# Mutational analysis of a minibinder against a Lactobacillus bacteriocin immunity protein

The starting design was a 93-residue helical minibinder directed at a bacteriocin immunity protein from Lactobacillus. All structures and binding outcomes described here were predicted by computer, and none was measured experimentally.

Target sequence: MSEKKLSNDSLAFKNELEELASKQEVLDNKKLTELFDQAIDRITNNESIQSVASNLYHQLQANFSENDLPSYLVSFQLEIAKYAQVASSGITMGIFKK

Starting binder sequence: SSLAEAIARERAFREALKIINRKIREQKRIIREAEREGYSPEVIRYLKSVLQKYYMYRRIVRKHRKEPILLKIIEPIKELFEILDPNVRAALS

Backbone model:
């Protein structure tokens, strides 16, 4: 058994990222594609869910408002916001900057 | 079933708005008290940023009132309220 096998939780998160990345609104947006591809790569390389999700949350916050995203991405961003709250900058809870 | 889903969704919407509106009122009160007590501008800015998040959550919930995804929006917002409360209290310590 390879010691580099992803945990069940990391596999589930990776599968969720891949499902979202396959959606048309992501495929049609170069920045969203880049962000999801980077997150998938980091999970695949055994970076923790918390590190990957926190970074993705901040990148989405920096690049998009709630009006720029389809509802399933708004829901996803709200779900991963908790990973950003454990970091020292967890005071910022907003999904959207405007 | 479809009617039952719509009824459940509307009940969840009303409950979520009640909770969010209560959080907004409480946060406004906290900000007023912190200003009166002379807390630093950094603390006041943080408290106001929390209020802005609550306004954003209310906008998102209202926008998706009729959509099947509403429950997947409400659930994490409720969780985030629990996470935010300790940070608000810590800022005032």
């Amino acid at each position: 058994m390879s010691e580099k096998k992803l945990s069940n939780d990391s596999l589930a998160f990776k599968n969720e990222l891949e499902e979202l990345a396959s959606k048309q609104e992501v495929l049609d947006n170069k920045k969203l594609t880049e962000l999801f591809d980077q997150a998938i790569d980091r999970i695949t390389n055994n970076e923790s869910i918390q590190s990957v999700a926190s970074n993705l949350y901040h990148q989405l916050q920096a690049n998009f408002s709630e009006n720029d995203l389809p509802s399933y991405l708004v829901s996803f961003q709200l779900e991963i916001a908790k990973y950003a709250q454990v970091a020292s900058s967890g005071i910022t809870m907003g999904i959207f900057k405007k | 079933s479809s009617l039952a889903e719509a009824i459940a969704r509307e009940r969840a919407f009303r409950e979520a708005l009640k909770i969010i509106n209560r959080k907004i009122r409480e946060q406004k009160r906290i900000i007023r008290e912190a200003e009166r007590e002379g807390y630093s501008p950094e603390v006041i800015r943080y408290l106001k940023s929390v209020l802005q998040k609550y306004y954003m959550y209310r906008r998102i919930v209202r926008k998706h009132r009729k959509e099947p995804i509403l429950l997947k929006i409400i659930e994490p917002i409720k969780e985030l309220f629990e996470i935010l409360d300790p940070n608000v209290r810590a800022a005032l310590s």

The binder met the target through its second and third helices. Binder Tyr57, Ile73, Pro76 and Ile77 gathered around target Leu78, with binder Ile60 against target Glu66 and Val74. Binder His64 and Ile69 lay near target Ser71, while binder Leu80 and Ile83 covered the stretch from target Ala81 to Gln85. Salt bridges joined binder Arg59 to target Glu66 and binder Glu79 to target Lys82.

Each variant was made from, and compared with, the best design up to that point, termed the incumbent. All mutations were in the binder.

## 1. L80W and L84A

Together, L80W and L84A were predicted to be highly detrimental to binding. In helix 3, binder Leu80 had rested against target Ala81 and Lys82, whereas Leu84 had no consistent partner. The variant could not be placed reliably on the target. Tryptophan may have been too bulky for the site, but the paired mutations prevented assigning the loss to either.

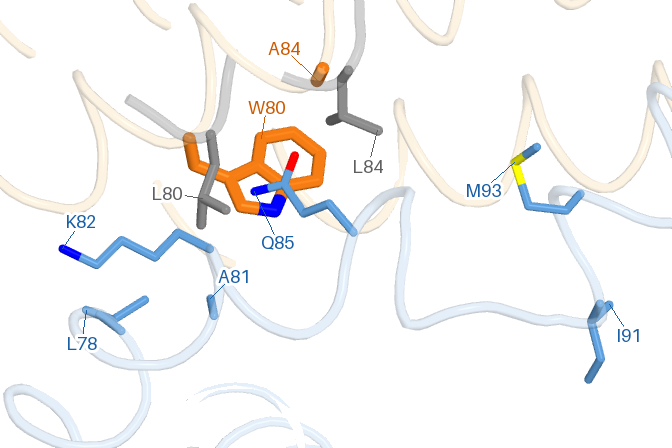
L80W and L84A near target Ala81, Lys82 and Gln85, with old side chains in gray, new ones in orange and target residues in blue. Here and below, any dashes link polar atoms that lie close in one sampled model; only those that persist from model to model count as bonds in the text.

## 2. I73P

Were the binder to take on I73P, the predicted result would be a large loss of binding. Binder Ile73 had contacted target Ser75 and Leu78, and with proline no dependable binding mode emerged. Proline lacks a backbone amide hydrogen, so it probably disturbed helix 3 while also removing nonpolar surface.

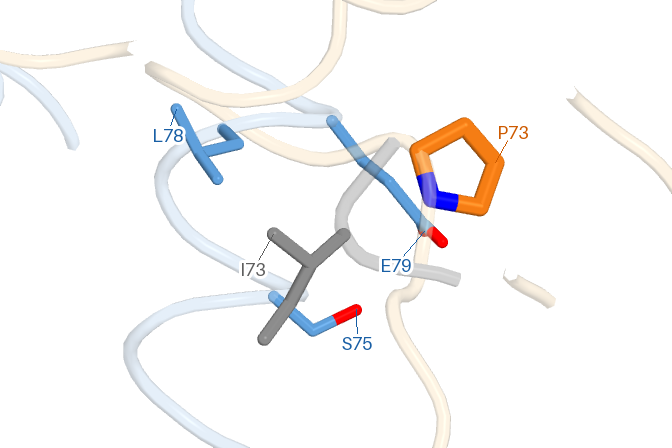
I73P, overlaid on the earlier design's pose, beside target Ser75, Leu78 and Glu79.

## 3. K53I

With K53I, modelled binding weakened sharply. Binder Lys53, in helix 2, had made no persistent contact with the target, yet the variant's placement became uncertain. The contacts did not explain this result.

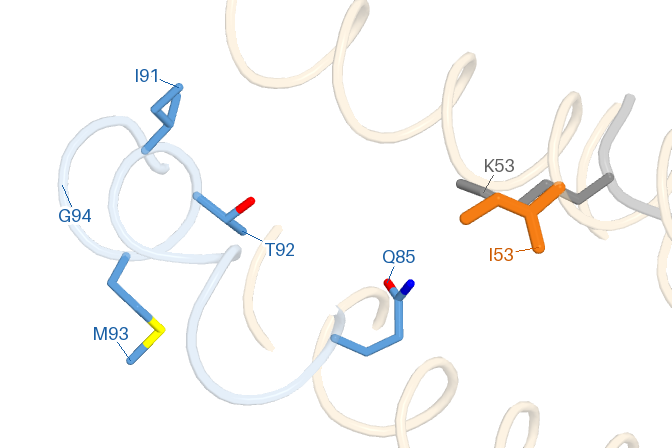
K53I near target Gln85, Ile91 and Met93.

## 4. P76H

The binder carrying P76H was expected to bind far better. Histidine kept the proline's partners, target Leu78 and Glu79, but the pose shifted. Binder Val43 reached target Phe96 and binder Glu67 formed a hydrogen bond to target Ser71, while a backbone hydrogen bond between binder Lys72 and target Ser75 disappeared. Removing a proline from within helix 3 may have let the helix sit more favorably. This variant became the incumbent.

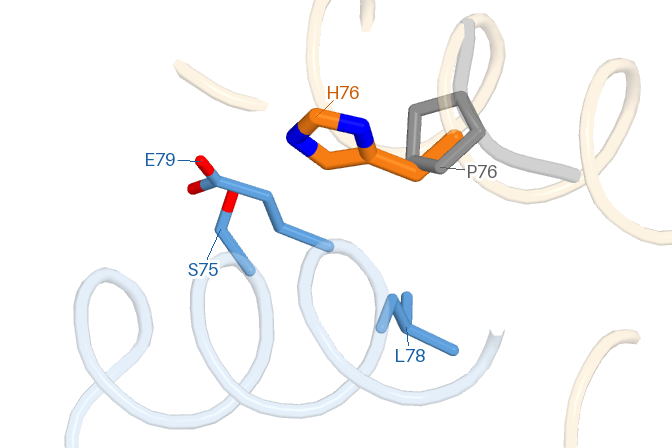
P76H beside target Ser75, Leu78 and Glu79.

## 5. A90Y

A90Y was predicted to be roughly neutral for binding. Binder Ala90, late in helix 3, had only grazed target Ser88 and Thr92, whereas tyrosine lay against target Met93. The new contact brought no evident advantage, and the incumbent was retained.

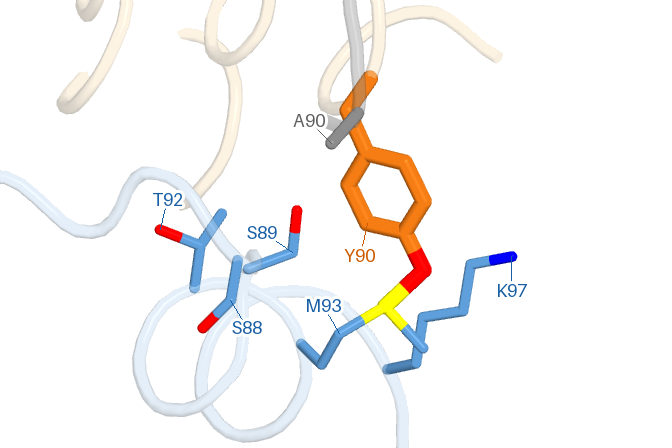
A90Y near target Ser88, Thr92 and Met93.

## 6. R59E and I60V

Introducing R59E and I60V resulted in a large loss of computed binding. In helix 2, binder Glu59 lost the arginine's salt bridge to target Glu66, which it would tend to repel. Binder Val60 kept target Val74 but no longer reached Glu66 or Leu78, and binder Ile69 left target Ser71 and Tyr72. The charge reversal, the shorter side chain or both could have been responsible.

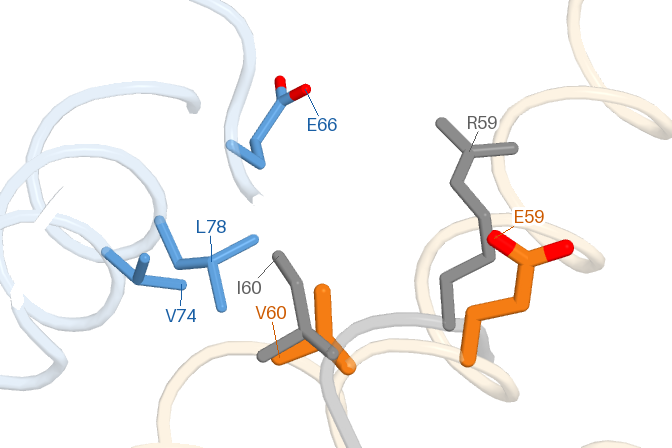
R59E and I60V with target Glu66, Val74 and Leu78.

## 7. K63L

With K63L, predicted binding fell steeply. Binder Lys63, in helix 2, had hydrogen-bonded to target Asn67, including its backbone. A leucine side chain cannot donate such bonds, which may explain why no credible arrangement of the complex was found.

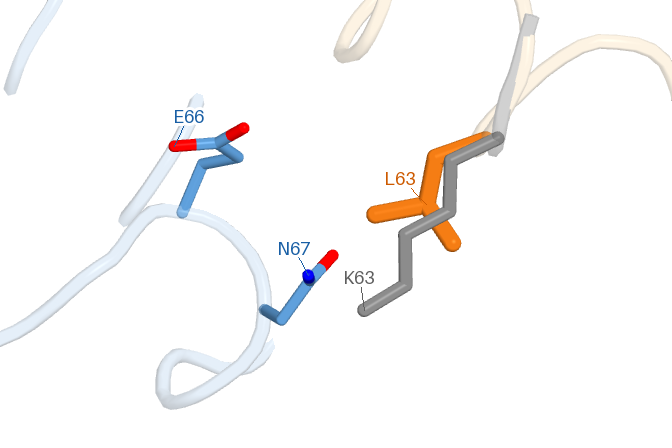
K63L, overlaid on the earlier design's pose, near target Glu66 and Asn67.

## 8. R59K and K72P

Given R59K and K72P, the binder was expected to bind far worse. Binder Lys59 preserved the positive charge but not the salt bridge to target Glu66. Binder Pro72, like the lysine before it, only brushed target Ser75. Binder Tyr39 gained target Lys98, but binder Glu67 lost its hydrogen bond to target Ser71, and binder Ile69 lost target Ser71 and Tyr72. Lysine's shorter reach and a proline in helix 3 were both plausible causes.

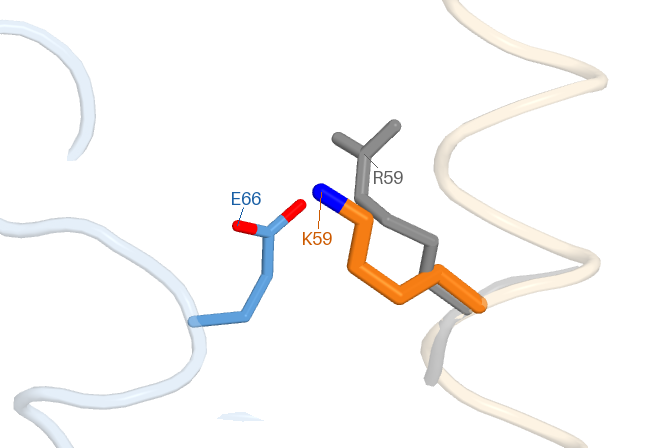
R59K beside target Glu66.

## 9. E37R and S40F

E37R with S40F was predicted to be about neutral relative to the incumbent. Binder position 37, in helix 1, engaged the target with neither side chain. In the following loop, binder Phe40 made a glancing contact with target Phe96 that serine had lacked, and binder His76 added target Ser75. These changes appeared too peripheral to matter, and the pair was not kept.

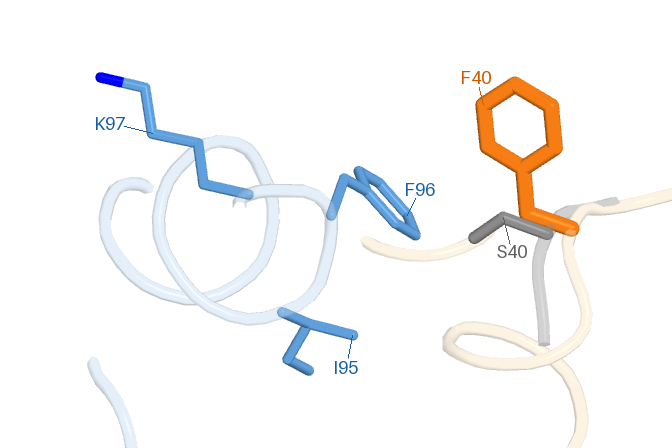
S40F near target Ile95, Phe96 and Lys97.

## 10. I73M and L84F

Adopting I73M and L84F resulted in an improvement in predicted binding. Binder Met73 kept target Ser75 and Leu78 and extended to Ser71 and Val74. Binder Phe84 settled against target Gln85, which leucine had scarcely reached, and binder Glu42 gained target Phe96. Flexible methionine and broad phenylalanine may have filled the interface more completely, although neither was tested alone. Both were carried forward in the new incumbent.

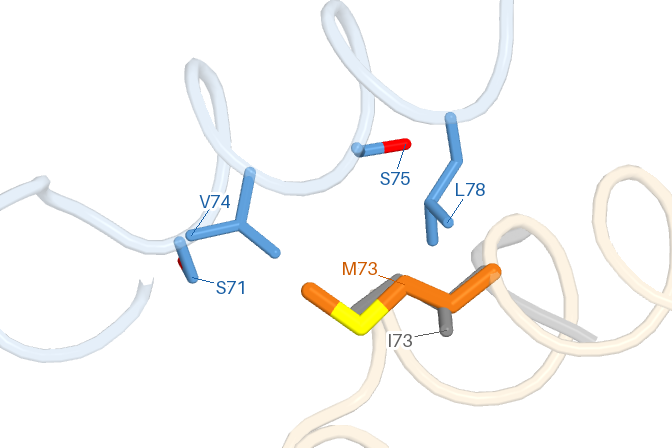
I73M among target Ser71, Val74, Ser75 and Leu78.

## 11. N87S

With N87S, modelled binding held steady. Binder Asn87, in helix 3, had lain against target Ile91. The shorter serine lost this contact, as did binder Ala90, suggesting that neither contact contributed much. The mutation was not retained.

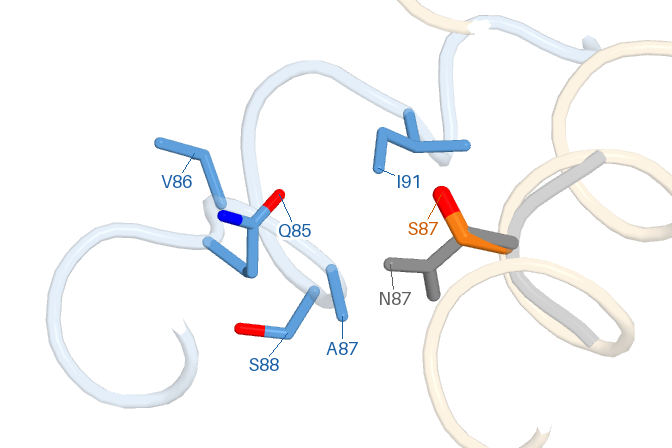
N87S near target Ser88 and Ile91.

## 12. I69L

The binder with I69L was expected to bind about equally well. Early in helix 3, leucine kept target Ser71 and Tyr72 but gave up Ser75, while binder Asn87 gained a hydrogen bond to the backbone of target Ser88. Either aliphatic shape seemed adequate, and isoleucine stayed.

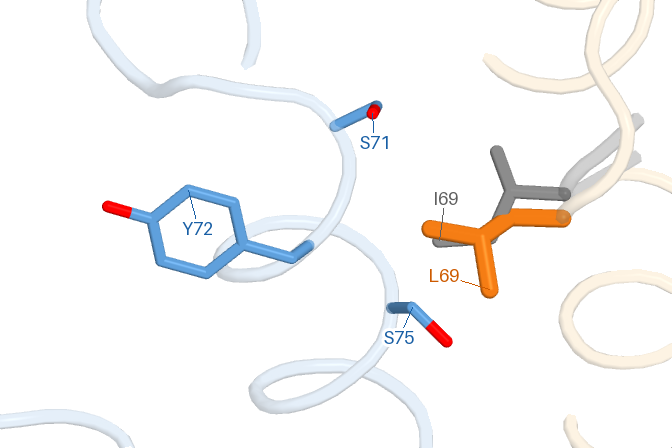
I69L beside target Ser71, Tyr72 and Ser75.

## 13. K72E

K72E was likely neutral for binding, according to the prediction. Binder Glu72 formed a hydrogen bond to target Ser75, replacing lysine's marginal contact. Such a bond may gain little over hydrogen bonding to water. The position tolerated either charge, and the incumbent stood.

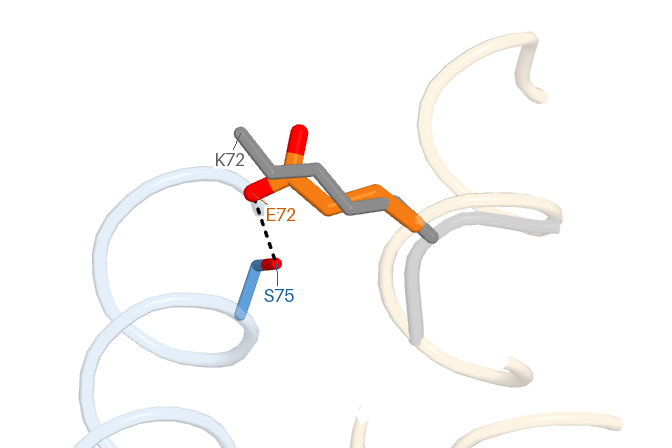
K72E beside target Ser75.

## 14. K63Y and S93A

Making K63Y and S93A resulted in a loss of predicted binding. Binder Tyr63 did not replace lysine's hydrogen bond to target Asn67, and the binder's terminal residue 93 remained unengaged. Binder Met56 gained target Glu66 and binder His64 hydrogen-bonded to target Ser71, but binder Glu42 and Ala90 lost target Phe96 and Ile91, respectively. Given the K63L result, losing the lysine was the likelier cause, though it was not isolated here.

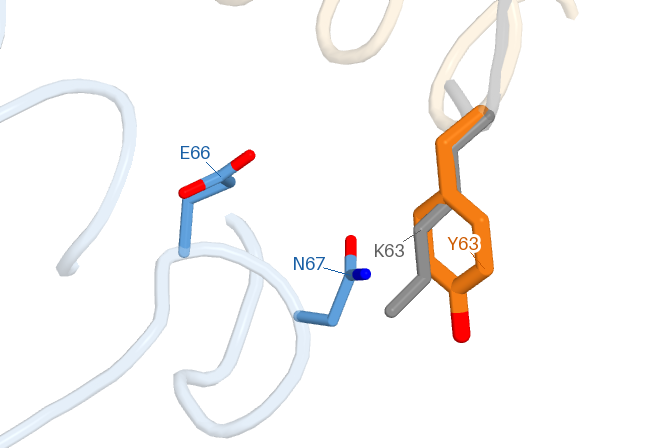
K63Y near target Glu66 and Asn67.

## 15. A91I

With A91I, computed binding stayed about the same. At the end of helix 3, isoleucine made a fuller contact with target Ile91 than alanine had. This nonpolar pairing apparently added little, and the mutation was not carried forward.

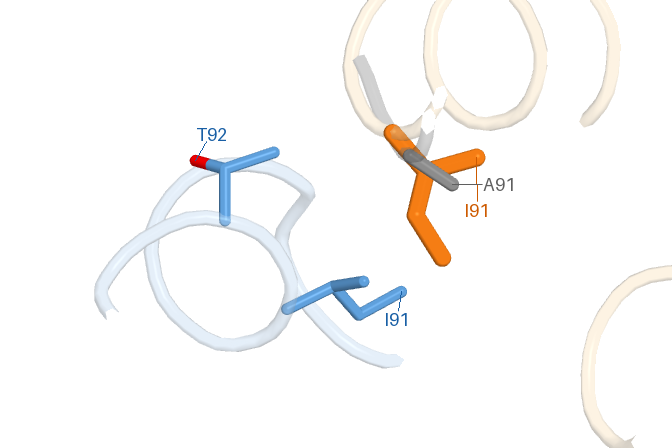
A91I near target Ile91 and Thr92.

## 16. E42W

The binder bearing E42W was expected to bind about as well as the incumbent. Early in helix 2, binder Glu42 had rested on target Phe96. Tryptophan kept that contact, hydrogen-bonded to the same residue's backbone and reached target Lys97, while binder Asn87 bonded to the backbone of target Ser88. The target's tail may be too mobile to reward extra contacts, and glutamate was retained.

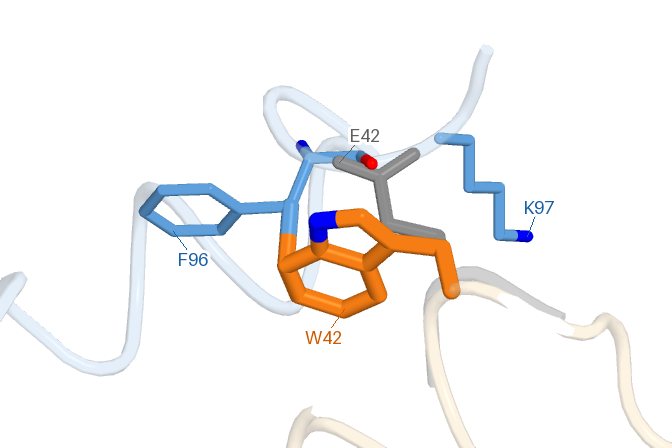
E42W beside target Phe96 and Lys97.

## 17. S93V

S93V was predicted to be essentially neutral for binding. The binder's terminal serine had no lasting partner, whereas valine lightly touched target Lys97. Binder Glu42 lost target Phe96, again suggesting that contacts with the tail mattered little. The incumbent was unchanged.

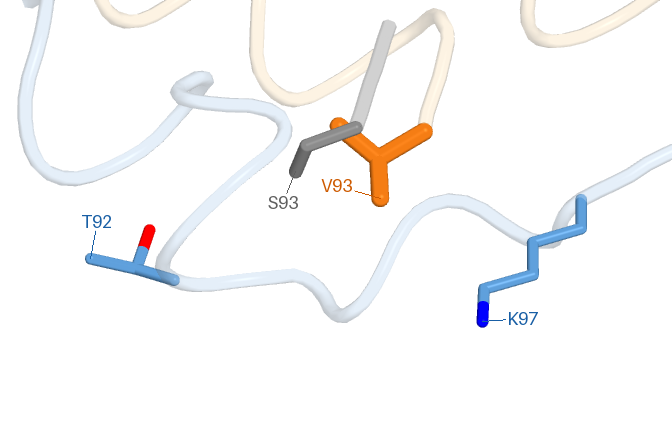
S93V near target Thr92 and Lys97.

## Final design and the target's preferences

The best design was variant 10, carrying I73M, P76H and L84F. It had a confidently modelled interface and was predicted to bind far better than the starting design.

Final binder sequence: SSLAEAIARERAFREALKIINRKIREQKRIIREAEREGYSPEVIRYLKSVLQKYYMYRRIVRKHRKEPILLKMIEHIKELFEIFDPNVRAALS

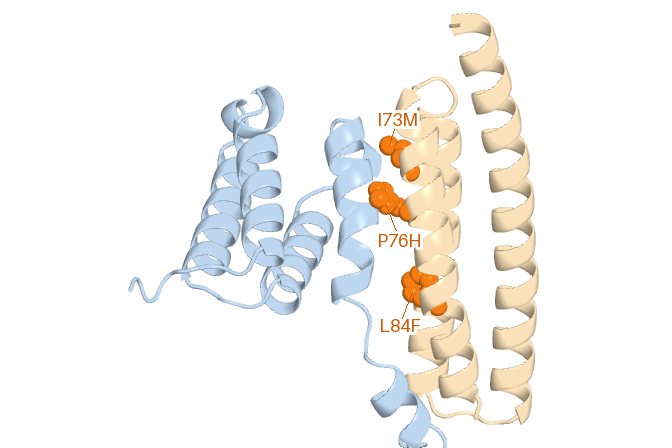
The final complex, with the target in pale blue, the binder in pale orange and side chains that differ from the start as orange spheres.

The predictions favored close, largely nonpolar packing along the target helix bearing Val74 and Leu78. Binder Tyr57, Ile60, Met73, His76 and Ile77 surrounded target Leu78, with histidine strongly preferred to proline at position 76. On one side, isoleucine or leucine at binder position 69 covered target Ser71 and Tyr72. On the other, binder Leu80, Ile83 and Phe84 covered target Ala81, Lys82 and Gln85. Support for Met73 and Phe84 applied only to the pair.

Beside this patch, the predictions favored long, basic side chains: binder Lys63 for target Asn67 and probably binder Arg59 for target Glu66, although the arginine was never changed alone. They also favored keeping binder Lys53, for reasons that remained unclear.

The predictions argued against proline within helix 3, particularly at positions 73 and 76, and against replacing Lys63 with leucine or tyrosine. Tryptophan at 80 and valine at 60 were suspect, but appeared only in double mutants. Larger side chains facing target residues 91 to 97 added contacts without any clear predicted gain.